Engineer: The target is the RxLR effector protein PSR1 from Phytophthora sojae.

Target sequence: TKPSTEATAVSKRLLRFVEAADEEERRIDFSPEKLRKMLGDETYRLKKFGKWDSDGHTFDGLKHYLLLSDSSMVKLRNMYKAWLEQ

Starting nanobody: EVQLLESGGGEVQPGGSLRLSCAASGFTFSYNAMSWYRQAPGKQREWVSTIKRKGITEYAESVKGRFTISRDNAKNTLYLQMSSLRAEDTAVYYCATKLISLAAGGIVYEYYWGQGTLVTVKP

A model of the two together, with the target as the first chain:
Amino acid sequence: TKPSTEATAVSKRLLRFVEAADEEERRIDFSPEKLRKMLGDETYRLKKFGKWDSDGHTFDGLKHYLLLSDSSMVKLRNMYKAWLEQ
Amino acid sequence: EVQLLESGGGEVQPGGSLRLSCAASGFTFSYNAMSWYRQAPGKQREWVSTIKRKGITEYAESVKGRFTISRDNAKNTLYLQMSSLRAEDTAVYYCATKLISLAAGGIVYEYYWGQGTLVTVKP
């Protein structure tokens, strides 16, 4: 038995939407301006750490999103680890 | 500027109860763990209890089952409900927090304390 064309199309569209939304919600992007703001604005930084935590980012996992040859990104990662332990 | 102001101390008979409060300002209360410490005359300050930002609580063995830490993030207030009080609980009780900040060499912890509130359990 074949699923209906409408049900199959809705399922494929919903699955693709869920995958795209999931990727967007877990994305970590740094512009130079955002990096500077994270370093200098505690309120902004803590709000972003909260988002990272709710998205499931761990200290180890951040190596996949941060350039660890950049000392500022290393500092942020270490601050996040310390904050998670609070 | 970080401010921590304890209240609720006083004199109580053994077996009695007290509720301590700590009004906090100058930092983002809901993002930080909060702690109670105490210092009896002639002794070092000792840790009593901590409540983490997600609500997990920890207690010193000497107060487990008698003290309850809690927080109200909407009011920026930390509490310590003390019951079954004993003479050895007599101390100045301090509200405390540990904040994370940046320095030239990396991160540092900055520790903040209130002025304390005296709890006296009469013999």

Analyst: All structures and outcomes here are computed predictions, not experimental measurements.

Engineer: Numbering each chain sequentially, true or false: I100P+I107V+Y109V in CDR3 would boost the binder's affinity.

Analyst: False; predicted affinity stays equally poor. Neither version has a dependable placement on the target, so the starting sequence remains the working design.

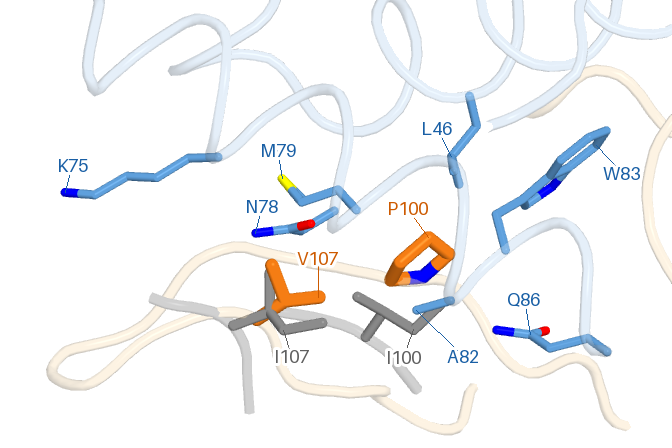
I100P and I107V near target Met79, Ala82 and Trp83, with old side chains gray, new ones orange and target residues blue. Only one of the repeated predictions is pictured each time, with dashes for its possible hydrogen bonds; only those that persist from model to model count as bonds in the text.

Engineer: Does Y31N+N32Y+A33N in CDR1 improve recognition of the target?

Analyst: No; predicted recognition is just as poor. With the tyrosine shifted along the loop and flanked by asparagines, the binder still finds no clear site.

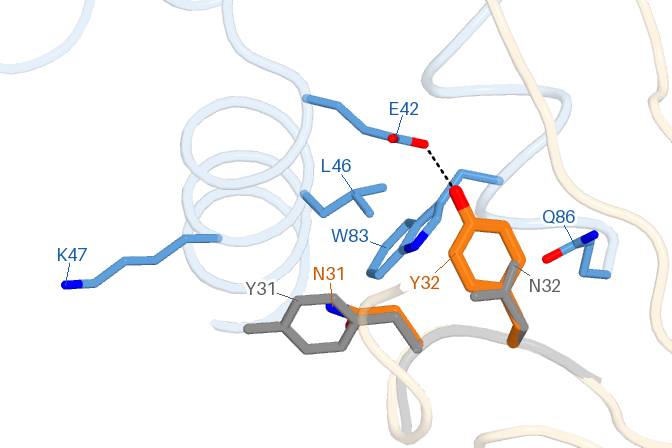
Y31N and N32Y near target Leu46, Lys47 and Trp83.

Engineer: Does S101T+I107V+Y109T in CDR3 weaken or strengthen the grip?

Analyst: Neither; the modelled grip is essentially unchanged. These small, branched side chains leave the docking uncertain.

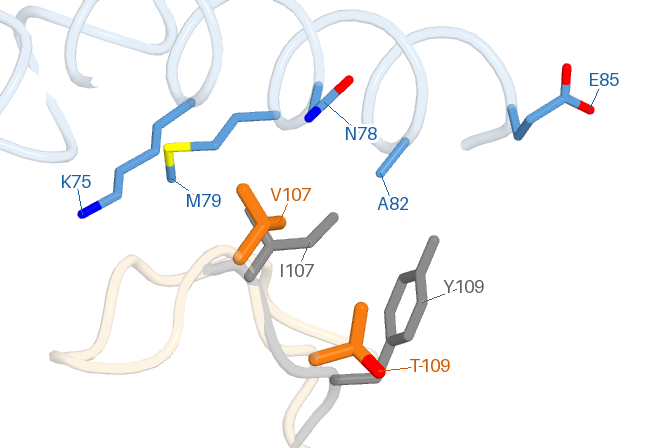
I107V and Y109T near target Asn78, Met79 and Ala82.

Engineer: True or false: K54R in CDR2 would raise affinity.

Analyst: False; expected affinity is as poor as before. One positive side chain replaces another, and no reliable complex emerges.

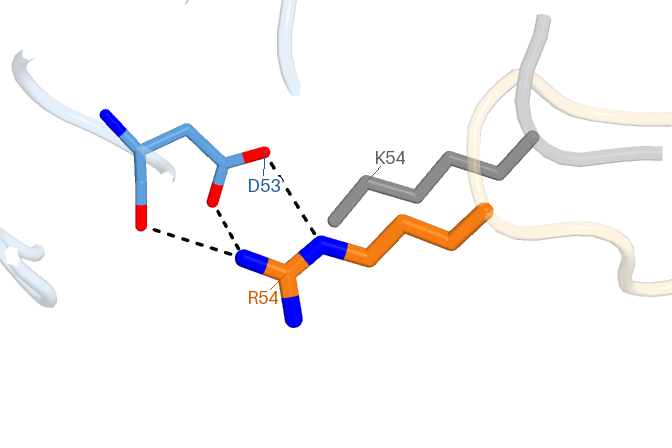
K54R near target Asp53.

Engineer: Does K98T+I100V in CDR3 confer better recognition?

Analyst: No; computed recognition is unaffected. Removing a charge and shortening a hydrophobic side chain leaves the placement unresolved.

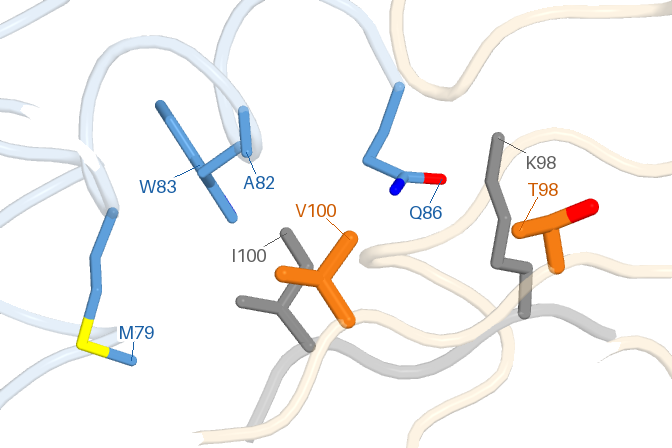
K98T and I100V near target Ala82, Trp83 and Gln86.

Engineer: Which way does T28L+M34I+S101T, spanning CDR1 and CDR3, move the grip?

Analyst: It greatly strengthens the predicted grip, and this becomes the working design. The binder now has a defined position, with its Leu28 against the target's helical Thr43 and Leu46. Binder Ile34 makes no consistent contact, and Thr101 only grazes target Met79. Leucine plausibly covers that patch better than the shorter, polar threonine, but no edit can be credited separately.

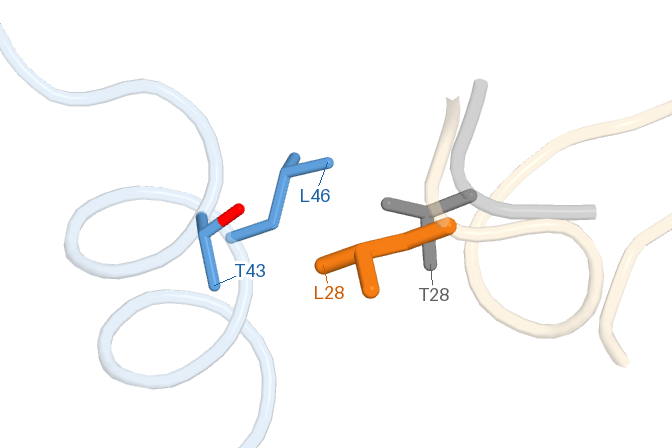
T28L beside target Thr43 and Leu46.

Engineer: True or false: I100T in CDR3 would boost affinity.

Analyst: False; predicted affinity drops sharply. Binder Ile100 rests against target Met79, Ala82 and Trp83, and with threonine the docking becomes unreliable. That hydrophobic helix face probably suits a smaller, hydroxyl-bearing side chain poorly.

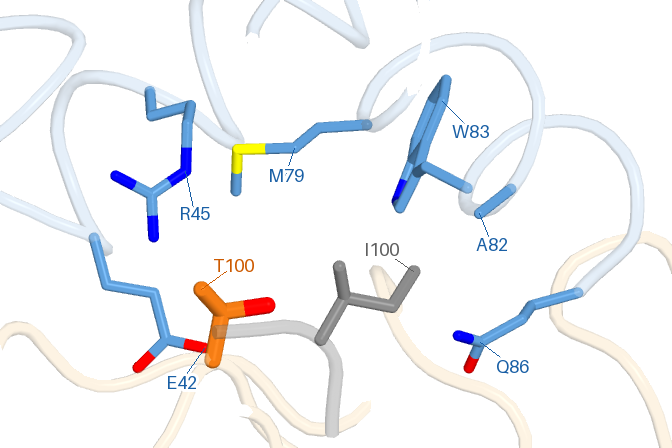
I100T near target Met79, Ala82 and Trp83.

Engineer: Does L28T+L102V+V108T improve recognition?

Analyst: No, modelled recognition is far worse, with no settled placement. The edits shorten binder Leu28, which meets target Thr43 and Leu46, and CDR3's Leu102, which meets target Leu39, Lys75 and Met79. Binder Val108 has no regular partner. Lost leucine packing is a likely cause, though the effects can't be separated.

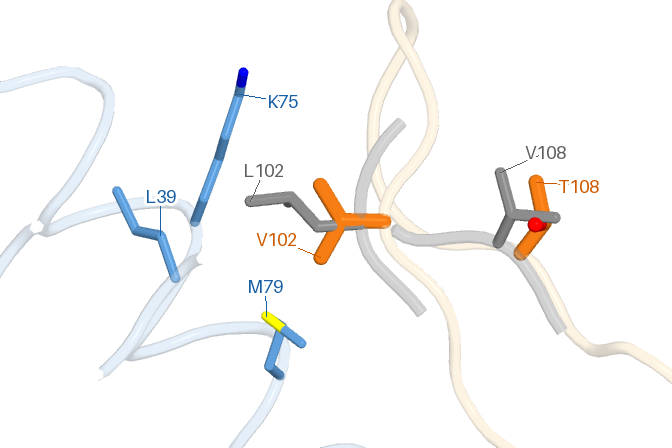
L102V and V108T with target Leu39, Lys75 and Met79.

Engineer: Does I107V+Y109V in CDR3 loosen or tighten the hold?

Analyst: It loosens the predicted hold. Binder Val107 keeps isoleucine's contact with target Met79 and adds Asn78, while Val109 loses tyrosine's light touch on target Ala82 and Gln86. Binder Lys98 gains packing against that glutamine, but binder Arg53 loses it, and binder Ile100 leaves target Trp83. Those indirect losses may outweigh the gains.

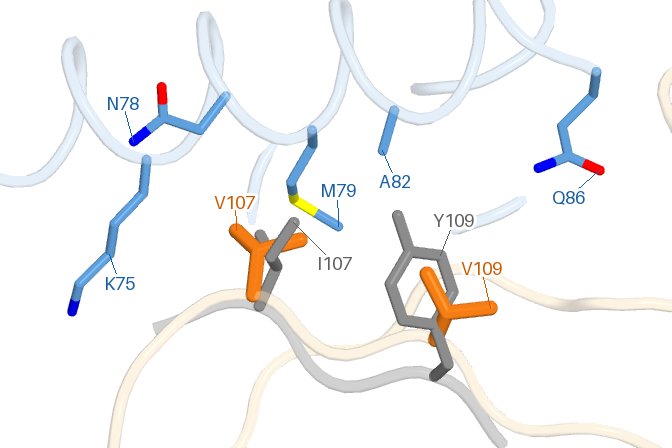
I107V and Y109V near target Asn78, Met79, Ala82 and Gln86.

Engineer: True or false: T101L+A103Q in CDR3 would increase affinity.

Analyst: False; computed affinity stays about level, so the working design is unchanged. Binder Leu101 skims target Glu42 as well as Met79, and Gln103 loses alanine's faint contact with target Lys75. Binder Ile100 and Leu102 also stop packing against target Met79 and Lys75, respectively, apparently at little net cost.

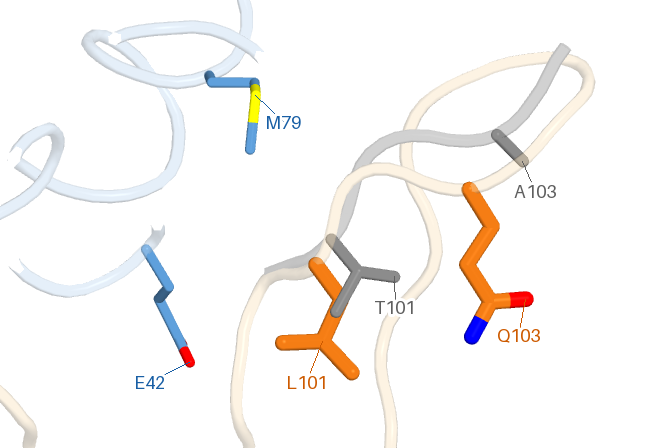
T101L and A103Q with target Glu42 and Met79.

Engineer: Is the target better recognized with L102E+Y109L?

Analyst: No, predicted recognition worsens greatly, and the binding position becomes uncertain. Binder Leu102 lies against target Leu39, Lys75 and Met79, a largely nonpolar spot where glutamate is probably costly to bury despite the lysine. Replacing binder Tyr109, which brushes target Ala82 and Gln86, may also contribute.

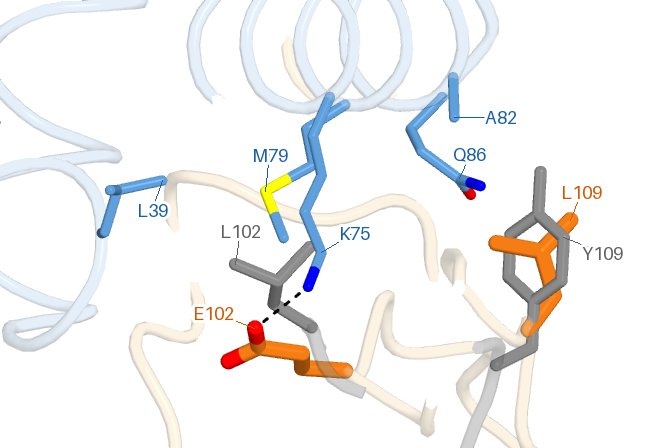
L102E and Y109L near target Leu39, Met79, Ala82 and Gln86.

Engineer: Does R53T+T101Y+L102S weaken or strengthen the grip?

Analyst: It weakens the modelled grip severely, leaving no trustworthy complex. CDR2's Arg53 forms a salt bridge to target Asp53, lies against target Trp83 and Gln86, and shares a backbone hydrogen bond with the latter. Threonine cannot supply that charge. Binder position 102 also loses its hydrophobic side chain and lightly engaged 101 gains bulk, so the cause may be shared.

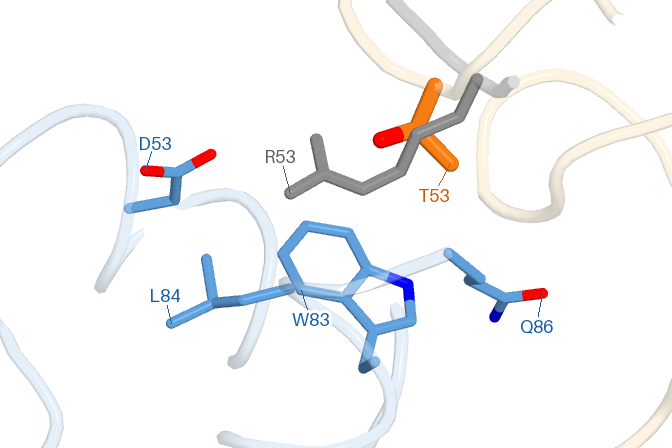
R53T near target Asp53, Trp83 and Gln86.

Engineer: True or false: L28I+K98T would boost affinity.

Analyst: False; expected affinity falls steeply, and the docking is no longer dependable. Isoleucine branches closer to the backbone than binder Leu28 and may fit target Thr43 and Leu46 less well. Binder Lys98 only just reaches target Gln86, but its loss could matter too.

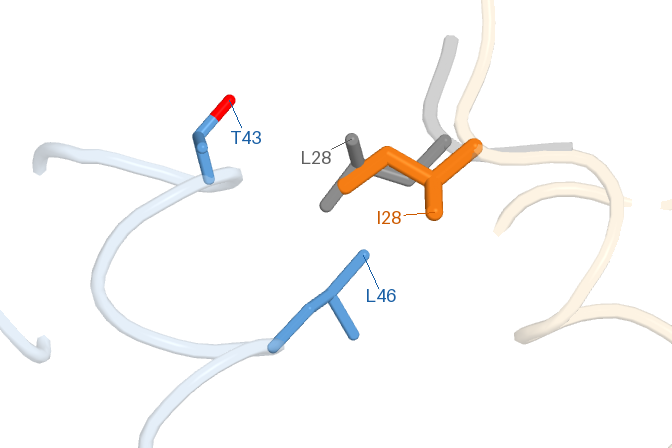
L28I beside target Thr43 and Leu46.

Engineer: Does Y109V alone improve recognition?

Analyst: No, computed recognition is much worse, with no clear placement. Binder Tyr109's marginal contacts with target Ala82 and Gln86 explain neither so large a loss nor why it is milder alongside I107V.

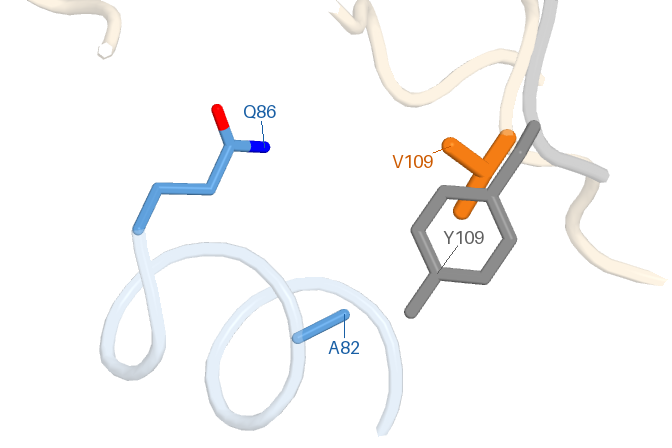
Y109V near target Ala82 and Gln86.

Engineer: What does N32F+A104P do to the grip?

Analyst: It strengthens the predicted grip greatly, and both edits join the working design. In CDR1, Asn32 hardly reaches target Leu46, whereas Phe32 packs against it. In CDR3, Pro104 keeps alanine's backbone hydrogen bond to target Lys75. The ring may bury more hydrophobic surface and proline may stiffen the loop; neither effect is isolated.

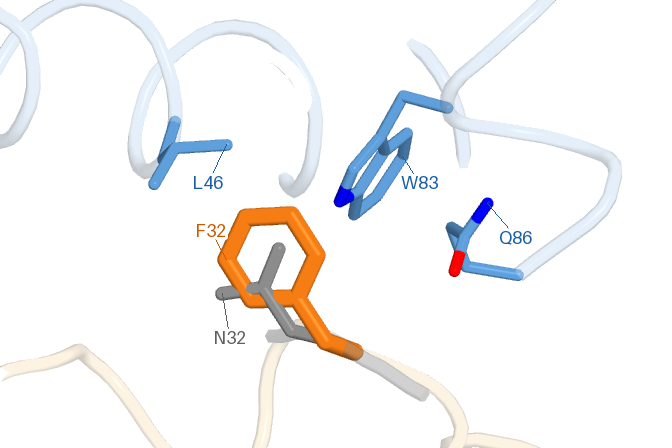
N32F near target Leu46, Trp83 and Gln86.

Engineer: True or false: F32S+R53K would raise affinity.

Analyst: False; modelled affinity goes far down. Binder Ser32 loses hold of target Leu46. Binder Lys53 hydrogen-bonds to the backbone of target Trp83 and Leu84 but lacks arginine's salt bridge to target Asp53. Binder Leu28 gains target Lys47, while Ile100, Leu102 and Pro104 lose target Gln86, Leu39 and Lys75, respectively. Keeping the charge does not preserve the salt bridge here, though either edit could drive the decline.

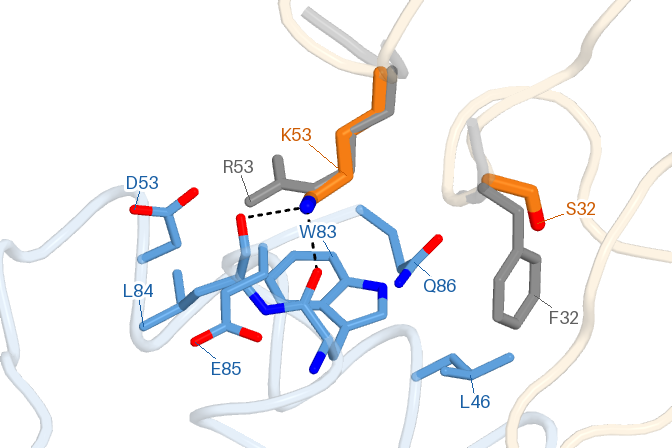
F32S and R53K near target Leu46, Asp53, Trp83 and Leu84.

Engineer: Does I107M in CDR3 confer improved recognition?

Analyst: Yes, predicted recognition improves slightly, and the working design takes the edit. Binder Met107 keeps isoleucine's contact with target Met79 and trades Asn78 for Ala82, while binder Pro104 loses its hydrogen bond to target Lys75. Flexible methionine may follow the nonpolar helix face a little better.

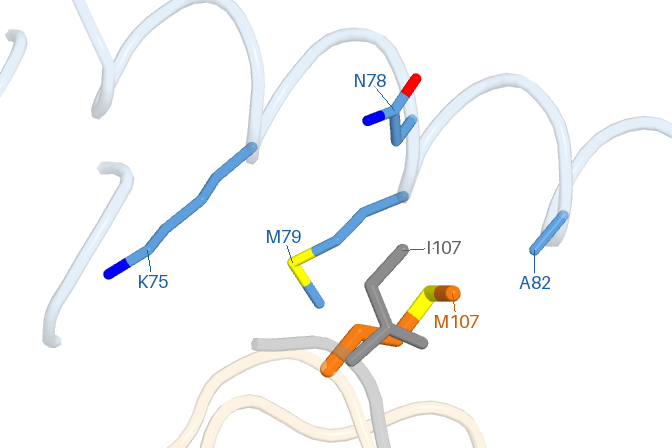
I107M near target Asn78, Met79 and Ala82.

Engineer: Does Y31D+A33T+I100Y weaken or strengthen the hold?

Analyst: It greatly weakens the expected hold, and the binder has no convincing placement. Beforehand, binder Tyr31 lies against target Leu46, Lys47 and Trp83, with a backbone hydrogen bond to the tryptophan. Binder Ala33 meets target Gln86, and Ile100 meets target Ala82, Trp83 and Gln86. Aspartate probably sacrifices aromatic packing, while the two larger replacements may crowd the interface.

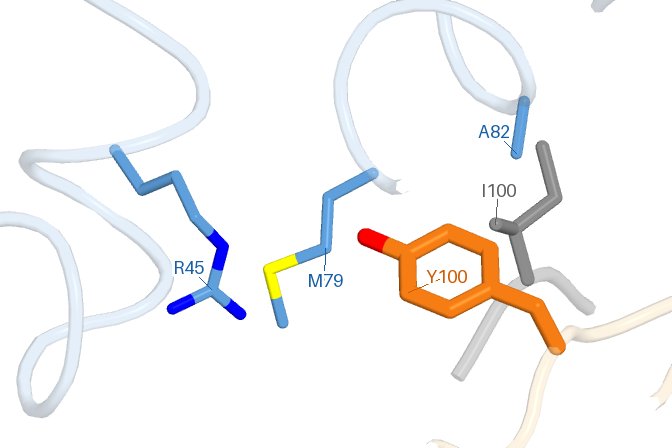
I100Y near target Arg45, Met79 and Ala82, with the old binder overlaid on the new pose.

Engineer: Which design is best overall?

Analyst: The one carrying T28L+N32F+M34I+S101T+A104P+I107M. It is predicted to bind far better than the start, with moderate confidence in its interface.

Its sequence: EVQLLESGGGEVQPGGSLRLSCAASGFLFSYFAISWYRQAPGKQREWVSTIKRKGITEYAESVKGRFTISRDNAKNTLYLQMSSLRAEDTAVYYCATKLITLAPGGMVYEYYWGQGTLVTVKP

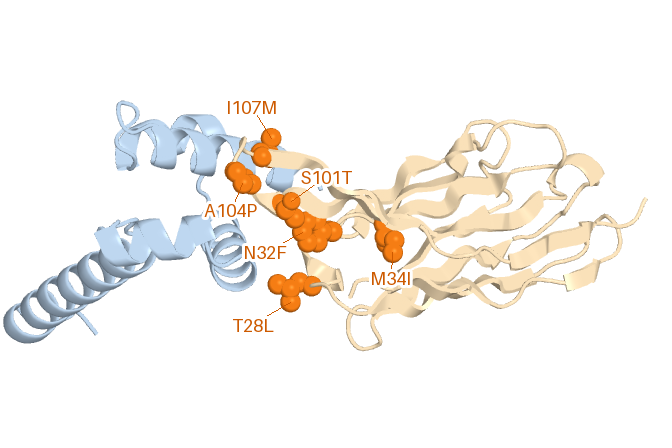
The whole final complex, with the target pale blue, the binder pale orange and side chains changed from the start as orange spheres.

Engineer: What does this target want from a binder?

Analyst: The predictions favor hydrophobic coverage of two helical patches. Around target Leu46, that means leucine at binder position 28 and aromatic rings at 31 and 32. Across target Leu39, Met79, Ala82 and Trp83, it means binder Ile100, Leu102 and, by a small margin, Met107. Alongside, binder Arg53 and Lys54 supply positive charges for target Asp53, while binder Phe32, Ala33, Lys52, Arg53 and Ile100 gather around the target's terminal Gln86.

The clearest changes to avoid are threonine at binder position 100 and valine for Tyr109, despite that tyrosine's sparse contacts. Less certainly, since the evidence comes from combined edits, the predictions disfavor shortening or reshaping the contacting leucines, making them or the CDR1 aromatics polar, and replacing Arg53.